The target is the bacterial CRISPR type III-B/RAMP module-associated protein Cmr5.

Target sequence: MRTISQEMANFAYDVMRELPSKVSRKEFASFIAGLPAMILQNGLGHTLCFLLAKAYNQNAQKYEYDSEKYWPAFEAIVKWLSSRGLLDVENVRNNPLQAIDEIIKKDLSNYLALQEETLRFLEWLKVMSKAGEYTGG

Starting minibinder: MSLEEKIKEIIEKYKKTGKSAEEIKEPIAKEITEVVKERKIPPSKGPQVVYYAMQALKENFDKEETLEISHELQRVLLSFMKDVLKEEMEGKQ

This is the structural model for those sequences.
């Protein structure tokens, strides 16, 4: 039987294992390390909205799923929260704004719980993002 | 007037009314969102708007009041920013 912390760790490990090859692992690790502060200062909802805005390529009229750090961070957070039943997002790539809609509906208590869950998950993702940096070989 | 100064001005105005957080959270959120609309602040800058608001709220209100007001601000502003993102993704002509 797995604890929630073990599930977070396994999910974060899989995010790193599946990170697209075009996304620098070092750059992603640095970015993830800063996300908790952004969430604490600016809120979860606007942080997710920022990630979507940065991930969207207006010239190509599509999200950059595989070449930039923003989409993998957004997707990891939303998929984790959905796996916990805290957001109802069926297919994050088809309807990423559903995550924003779900957050808007949360009362203060549920919003803070969602934010706390995200911060805990990001601590594991930060750990996993740096785990391979020392293996060099 | 800078965006930061305008947001601070709005929050201080409502602090001076002496009204409860419950009474002022919606007016604060609406006025700040109107400034964002008027100045055409993009969704990628939403966190900056919230950051400026949080700094001003912390200077004027206790922790519980700040959370209540900021939550309403985040919901109202986030709803607007989501609509902007939706329009951008639908390909405006």
């Amino acid at each position: 039987m797995r604890t929630i912390s073990q599930e977070m760790a396994n999910f974060a490990y899989d995010v790193m294992r599946e990170l697209p090859s075009k996304v620098s692992r070092k750059e992603f690790a640095s970015f993830i390390a800063g996300l908790p502060a952004m969430i604490l200062q600016n809120g979860l909802g606007h942080t997710l909205c920022f990630l979507l805005a940065k991930a969207y390529n207006q010239n190509a009229q599509k999200y950059e799923y595989d070449s930039e750090k923003y989409w993998p961070a957004f997707e990891a957070i939303v998929k984790w929260l959905s796996s916990r039943g805290l957001l109802d997002v069926e297919n994050v790539r088809n309807n990423p704004l559903q995550a924003i809609d779900e957050i808007i509906k949360k009362d203060l208590s549920n919003y803070l719980a969602l934010q706390e869950e995200t911060l805990r998950f990001l601590e594991w993702l930060k750990v996993m993002s740096k785990a391979g940096e020392y293996t060099g070989g | 007037m800078s965006l930061e100064e305008k947001i601070k001005e709005i929050i201080e105005k409502y602090k001076k009314t002496g009204k409860s957080a419950e009474e002022i959270k919606e007016p604060i959120a609406k006025e700040i969102t109107e400034v964002v609309k008027e100045r055409k602040i993009p969704p990628s800058k939403g966190p900056q708007v919230v950051y400026y608001a949080m700094q001003a709220l912390k200077e004027n209100f206790d922790k519980e009041e700040t959370l209540e007001i900021s939550h309403e601000l985040q919901r109202v502003l986030l709803s607007f920013m989501k609509d902007v993102l939706k329009e951008e993704m639908e390909g405006k002509q």

Every structure here, and every verdict on whether a mutation strengthens, weakens or maintains binding, is computed rather than measured.

The binder's Leu77, in helix 4, rests against the target's His46. What does the mutation L77R do?

Prediction: The mutant ranks about level with the starting design, which remains the baseline. Arg77 hydrogen-bonds to target His46 and the binder's Leu78 and Met81 gain contacts, while its Pro47 and Val50 lose some. The gains on helix 4 may offset the losses on helix 3.

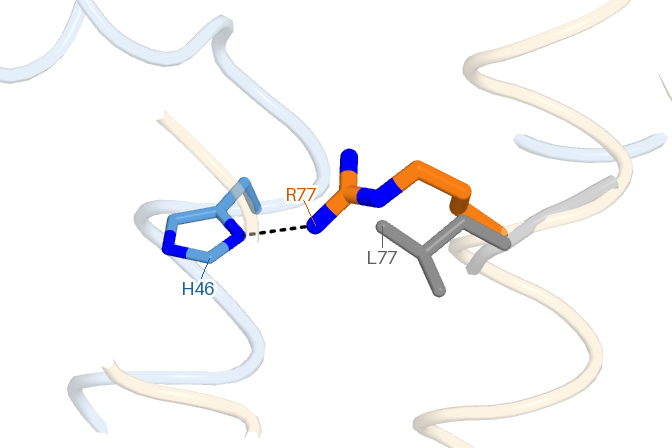
L77R beside target His46, with the old side chain in gray, the new one in orange and target residues in blue. These views use one predicted model apiece and draw its polar contacts as dashes; a bond that most other predictions lack is treated as absent in the text.

Binder Gln74 touches target His46 and Tyr111, with a backbone hydrogen bond to the first and another hydrogen bond to the second. How does Q74I fare?

Prediction: It ranks far lower, and the calculation cannot place the binder reliably. Isoleucine lacks glutamine's polar amide and branches close to the backbone, so it probably suits this spot in neither chemistry nor shape.

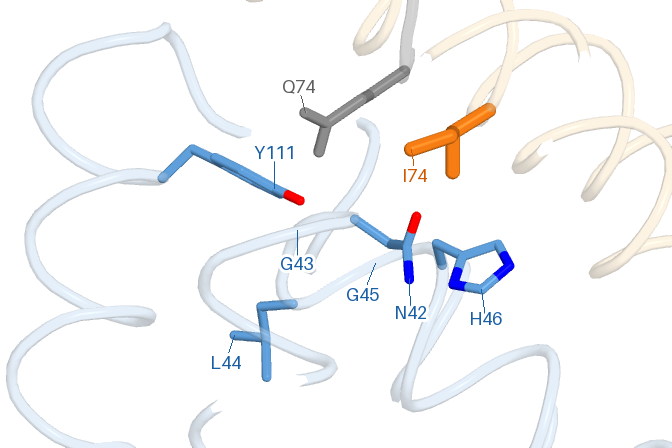
Q74I with target Asn42, Gly45, His46 and Tyr111.

Binder Lys82 lies along target Leu97 and Ile100 and forms a salt bridge with Asp101. What follows from K82F?

Prediction: The mutation is predicted to diminish binding greatly. Phe82 reaches only target Leu97. Lysine offers both a greasy stem and a charged tip, and a neutral ring apparently cannot replace that pairing.

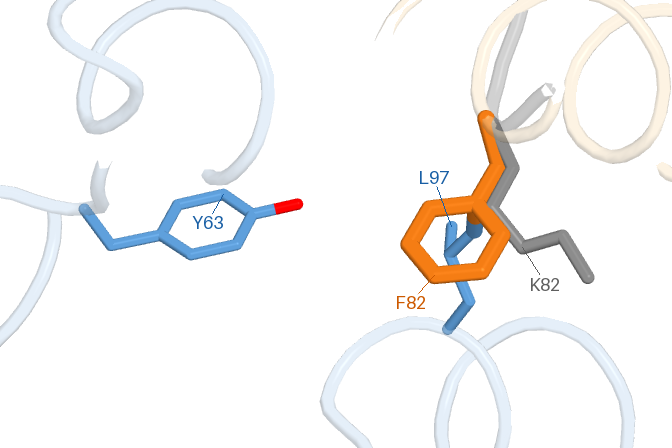
K82F with target Tyr63 and Leu97, the old binder overlaid on the new pose.

What about L85K, where the binder's leucine nestles among target Cys49, Ala53 and Leu97?

Prediction: This mutant comes out far behind, with no dependable binding arrangement. The likely cost is burying a charge in a nonpolar patch with nothing to neutralize it.

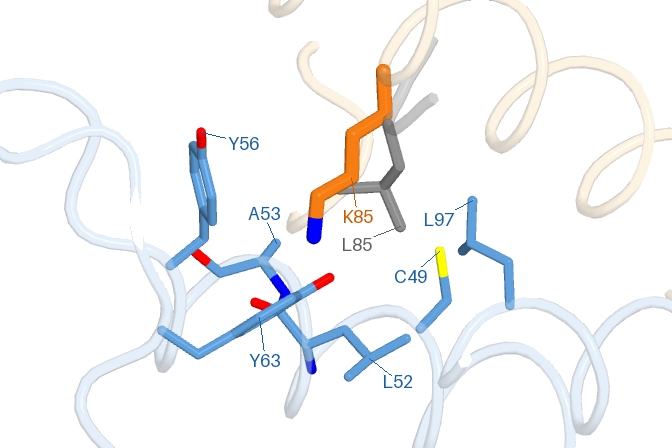
L85K overlaid on the earlier design's pose, with target Cys49, Leu52, Ala53 and Leu97.

Binder Leu78 sits amid target Gly45, His46, Cys49, Ile100 and Ile104. How does L78M compare?

Prediction: It ranks lower. Met78 keeps those neighbors and adds target Ile103, but binder Gln74 loses its backbone hydrogen bond to target His46, and binder Leu85 leaves target Cys49. The longer side chain may nudge the helix out of position.

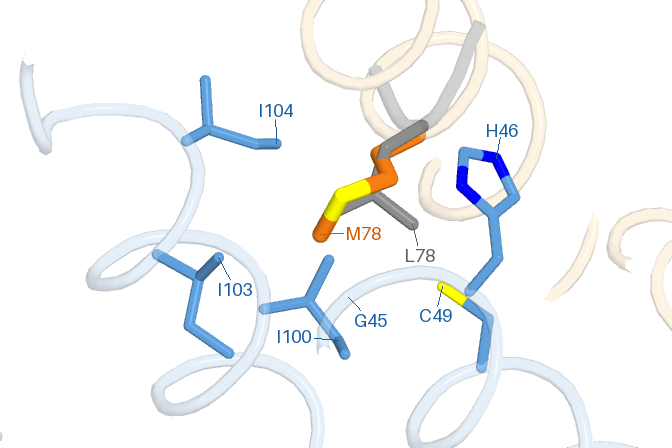
L78M among target Gly45, His46, Cys49, Ile100, Ile103 and Ile104.

Pro43, in the binder's helix 3, only grazes target Cys49, Phe50 and Ala53. What is the effect of P43Y?

Prediction: The calculation strongly disfavors it. Tyr43 meets target Ala53 and binder Met89 gains a backbone hydrogen bond to target Tyr56, but the binder's Pro47, Gln74 and Leu85 each lose an interaction. A bulky ring at this edge may disturb the fit farther in.

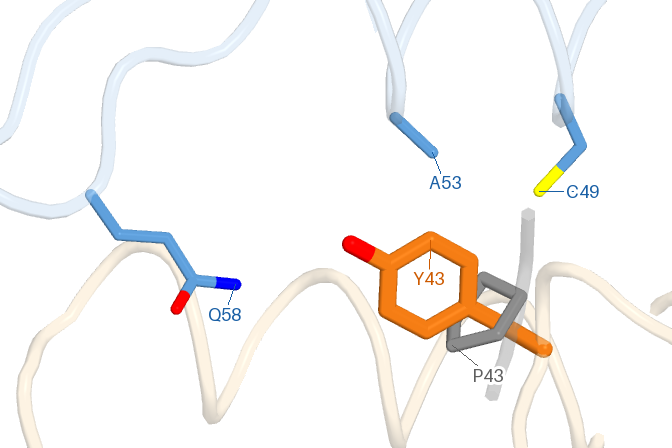
P43Y near target Cys49, Ala53 and Gln58.

Glu88, toward the end of the binder's helix 4, brushes the target's loop residues Tyr56 and Gln58. What does E88I bring?

Prediction: It is predicted to boost binding, and this mutant becomes the baseline. Ile88 settles against both loop residues. A nonpolar side chain plausibly covers the tyrosine ring better than a carboxylate, which prefers water.

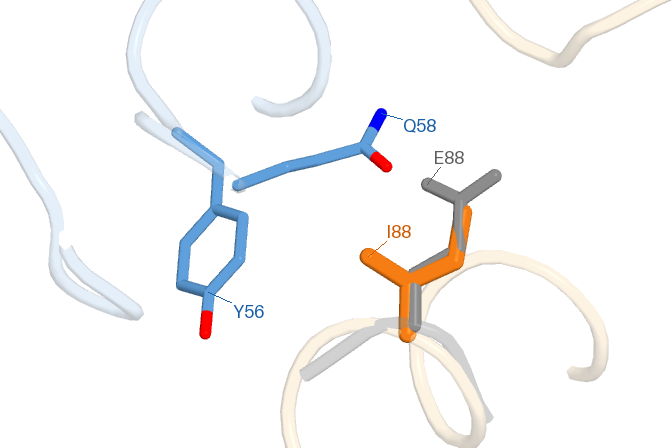
E88I beside target Tyr56 and Gln58.

Binder Pro47 touches target Asn42, His46 and Phe50, and binder Arg75 now hydrogen-bonds to the backbone of target Ile104. The binder's Leu77 meets target His46, while its Met81 skims target His46 and Cys49. What happens with P47I, R75L, L77A and M81F together?

Prediction: The combination ranks far lower. Ile47 adds target Met38 and Phe81 leans on target His46, but Ala77 hardly reaches that histidine, and Leu75 touches target Ile104 without a hydrogen bond. The losses may outweigh the gains, though no single mutation can be blamed.

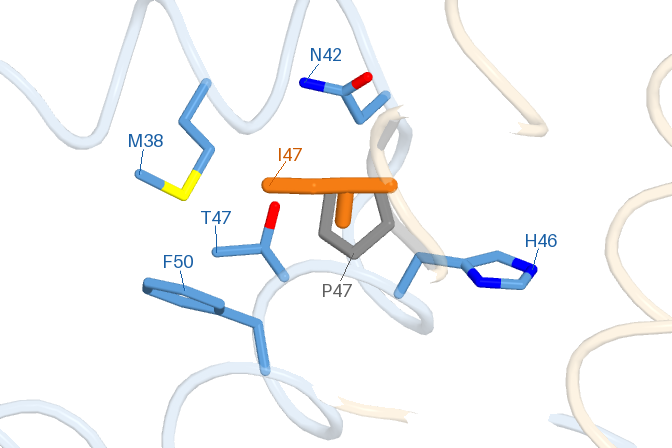
P47I with target Met38, Asn42, His46, Thr47 and Phe50.

With Ile88 in the binder, its Lys82 still contacts target Leu97 and Ile100 and pairs with Asp101. How does K82F do in this setting?

Prediction: Again it comes out far behind. This time Phe82 retains all those neighbors and adds target Ile104, yet the salt bridge is gone, as is the hydrogen bond from binder Arg75. Extra nonpolar contact seems a poor substitute for the charge pair.

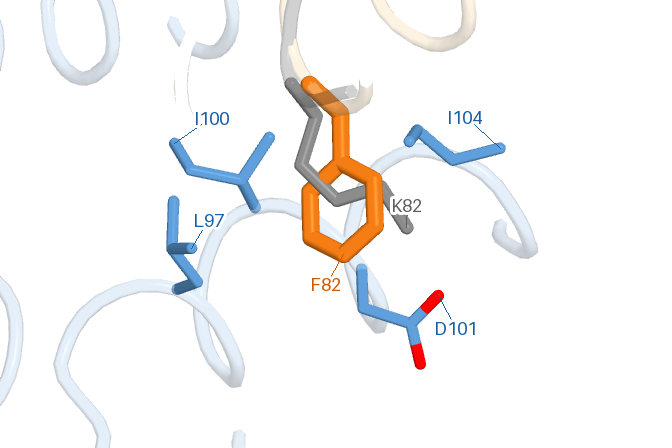
K82F with target Leu97, Ile100, Asp101 and Ile104.

Binder Leu67 makes glancing contact with target Leu108. Where does L67F rank?

Prediction: Far lower than the baseline. Phe67 finds no lasting contact with the target. Losing so faint an interaction does not explain a drop this large.

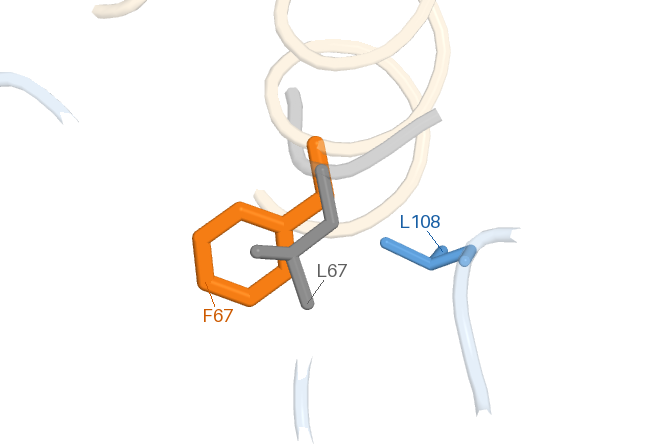
L67F with target Leu108.

Binder Ser44 lightly touches target Phe50, Ala53 and Lys54, and binder Met81 skims target His46 and Cys49. The binder's Lys86 meets target Leu97, while its Val76 has no consistent partner. What do S44D, V76I, M81L and K86L do jointly?

Prediction: Binding is expected to stay about the same, and the baseline stands. Asp44 engages target Lys54, and the other new side chains behave much like the old. Binder Gln74 shifts from target His46 to Tyr111, and binder Arg75 loses its hydrogen bond, perhaps canceling any gain.

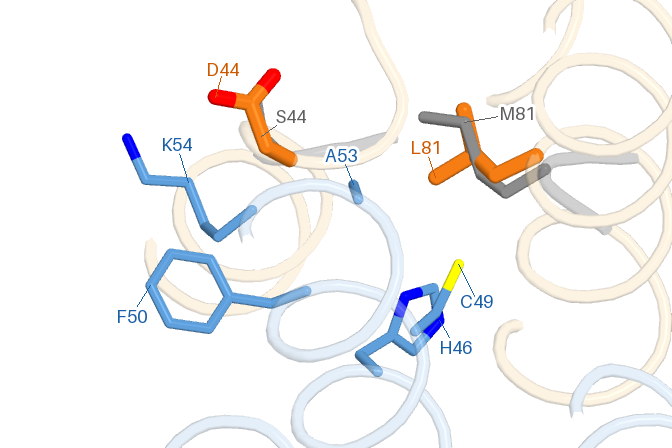
S44D and M81L with target His46, Cys49, Phe50, Ala53 and Lys54.

Binder Ile88 lies against target Tyr56 and Gln58. What comes of I88L, a swap between isomers?

Prediction: The calculation disfavors it. Leu88 trades that packing for a backbone hydrogen bond to target Tyr56, and binder Gln74 gives up its bond to target His46 while gaining contact with Tyr111. Shape appears to matter here as well as greasiness.

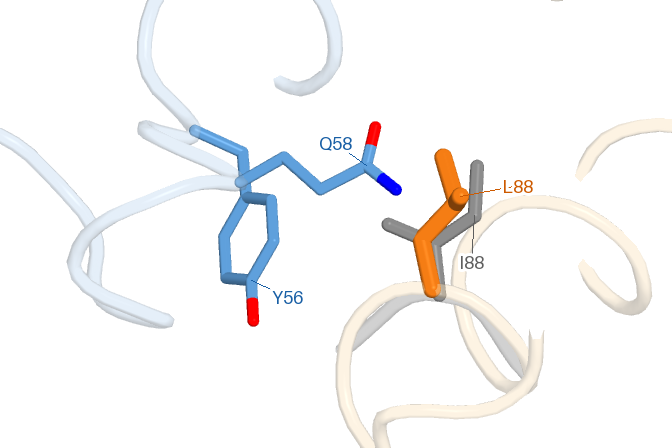
I88L beside target Tyr56 and Gln58.

Besides Ile88 on the target loop, the binder has Arg75 bonded to target Ile104, Gly91 just reaching target Gln61, and Asp62 with no regular contact. How do D62S, R75K, I88E and G91K fare as a set?

Prediction: They are predicted to diminish binding sharply. Glu88 and Lys91 make backbone hydrogen bonds to target Gln58 and Gln61, respectively, but the isoleucine's packing disappears, along with the hydrogen bonds from binder positions 74 and 75. Undoing E88I probably contributes, although its share is not isolated.

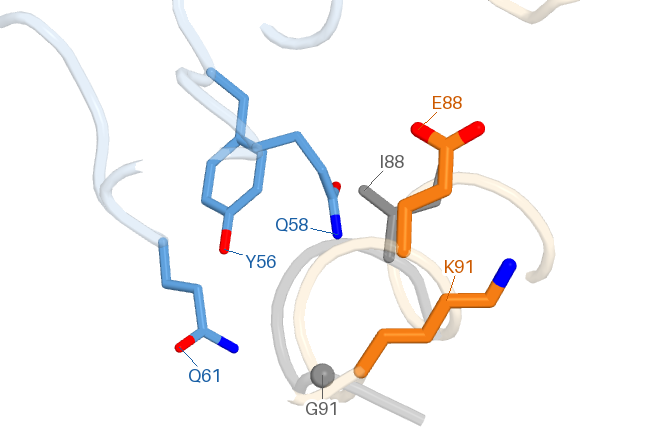
I88E and G91K with target Tyr56, Gln58 and Gln61.

What if L67V shortens the binder leucine that grazes target Leu108?

Prediction: The mutant comes out behind. Val67 actually makes firmer contact with target Leu108, so the contacts do not account for the result. Valine's weaker preference for helices is one possible cause.

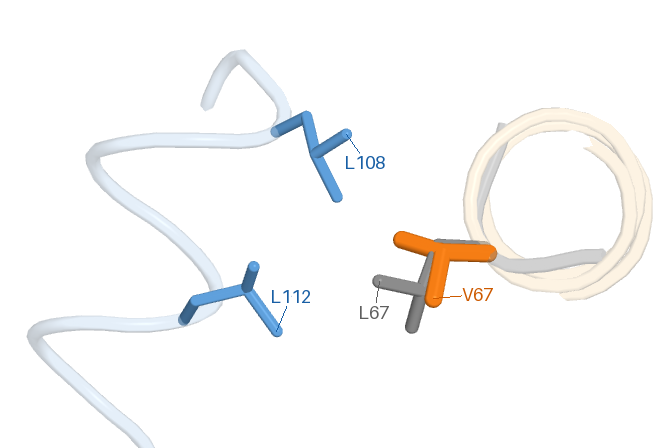
L67V near target Leu108 and Leu112.

Binder Leu78 spans target Gly45, His46, Cys49, Ile100 and Ile104, and in this baseline has a backbone hydrogen bond to His46. What does L78V do?

Prediction: It ranks much lower. Val78 no longer reaches target Cys49 or Ile100, and binder positions 74 and 78 both lose their backbone bonds to target His46. Taken with L78M, this suggests a pocket sized for leucine.

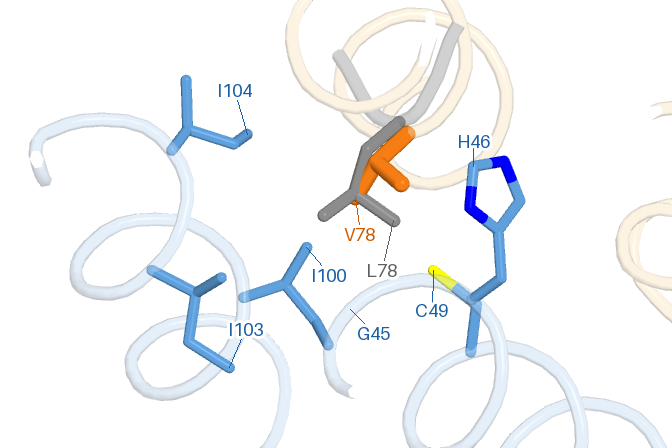
L78V among target Gly45, His46, Cys49, Ile100, Ile103 and Ile104.

Binder Met89 touches target Tyr56, Tyr63 and Leu97. How is M89G judged?

Prediction: It is disfavored. Gly89 retains only a trace of contact with target Tyr56, although binder Ile88 gains a backbone hydrogen bond there. Removing the side chain likely uncovers the aromatic patch, and glycine may also loosen the helix end.

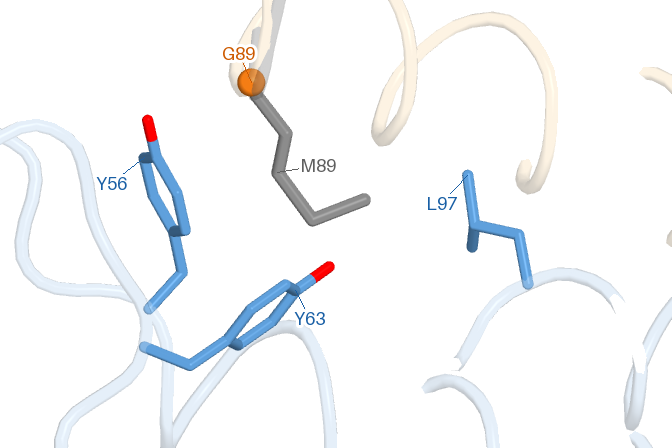
M89G with target Tyr56, Tyr63 and Leu97.

In the binder, Ser44 skims target Phe50, Ala53 and Lys54, Lys45 has no stable contact, Tyr51 meets target Gln41, and Lys82 pairs with target Asp101. What results from S44E, K45G, Y51G and K82R together?

Prediction: The mutant comes out ahead, and all four mutations enter the baseline. Glu44 rests against target Phe50 and Lys54, Arg82 preserves the salt bridge and nonpolar contacts, and the glycines touch little or nothing. Binder Pro47 gains target Met38, and binder Gln74 gains target Tyr111. A long acidic side chain near a lysine may help, but the credit cannot be divided.

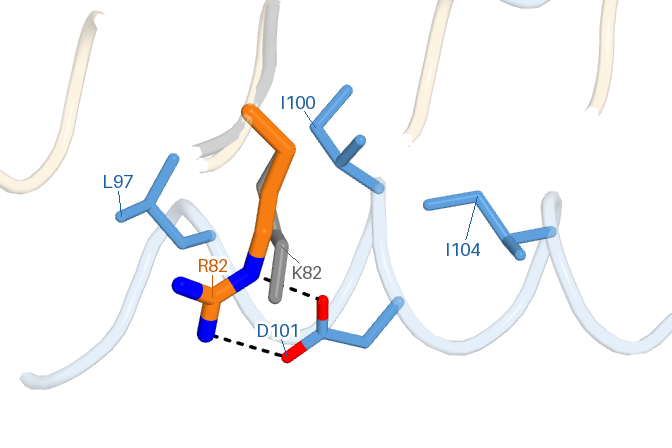
K82R with target Leu97, Ile100, Asp101 and Ile104.

In the binder, Pro43 brushes target Cys49 and Ala53, Pro47 contacts target Met38, Asn42, His46 and Phe50, Leu77 meets target His46, and Leu85 sits among target Cys49, Leu52, Ala53 and Leu97. What about combining P43W, P47I, L77S and L85Y?

Prediction: This mutant ranks lower. Tyr85 hydrogen-bonds to target Tyr63 and the Leu52 backbone, Ser77 bonds to target His46, Trp43 meets target Ala53, and binder Glu44 forms a salt bridge with target Lys54. However, Tyr85 leaves target Cys49, Ile47 misses target Met38, and binder Leu78 loses its backbone bond. The new polar links may not repay the disturbed fit.

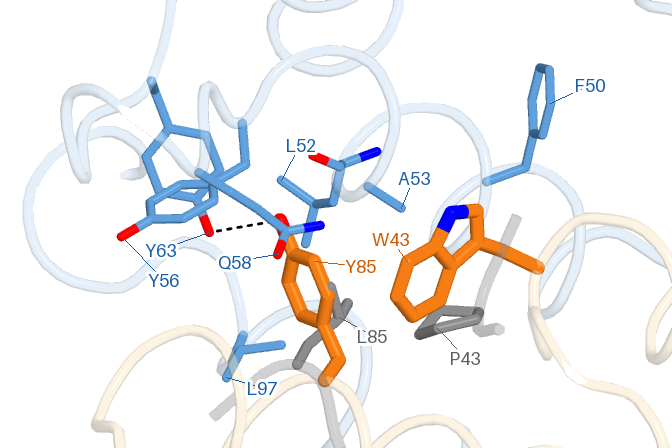
L85Y and P43W with target Phe50, Leu52, Ala53, Tyr56, Tyr63 and Leu97.

The best design overall carries S44E, K45G, Y51G, K82R and E88I. It ranks far higher than the start, and its interface is predicted with confidence.

Final sequence: MSLEEKIKEIIEKYKKTGKSAEEIKEPIAKEITEVVKERKIPPEGGPQVVGYAMQALKENFDKEETLEISHELQRVLLSFMRDVLKEIMEGKQ

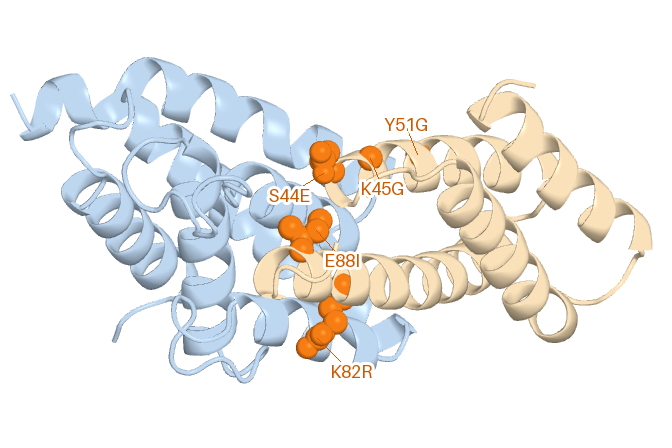
The whole final complex, with the target in pale blue, the binder in pale orange and side chains that differ from the start as orange spheres.

What does Cmr5 want from a binder?

The predictions favor an interface carried mainly by the binder's helix 4. At its center, Leu78 fits between target Gly45, Cys49, Ile100 and Ile104, and Leu85 covers the nonpolar patch around target Ala53 and Leu97. Polar anchors accompany them: binder Gln74 by target His46 and Tyr111, and a long, positive lysine or arginine at 82 opposite target Asp101. Near target Tyr56, the calculation prefers isoleucine at binder position 88 and methionine over glycine at 89.

Binder His71 bonds to the backbone of target Lys106, while helix 3 contributes Glu44 by target Lys54, and Pro47 and Val50 by target Asn42 and His46. None of these binder positions is tested alone. Position 77 accepts either leucine or arginine.

The predictions argue against a charge at binder position 85, isoleucine at 74, a longer or shorter side chain at 78, aromatic rings at 43, 67 or 82, and valine at 67. Added contacts are generally not favored when they cost the existing hydrogen bonds, salt bridge or close nonpolar fit.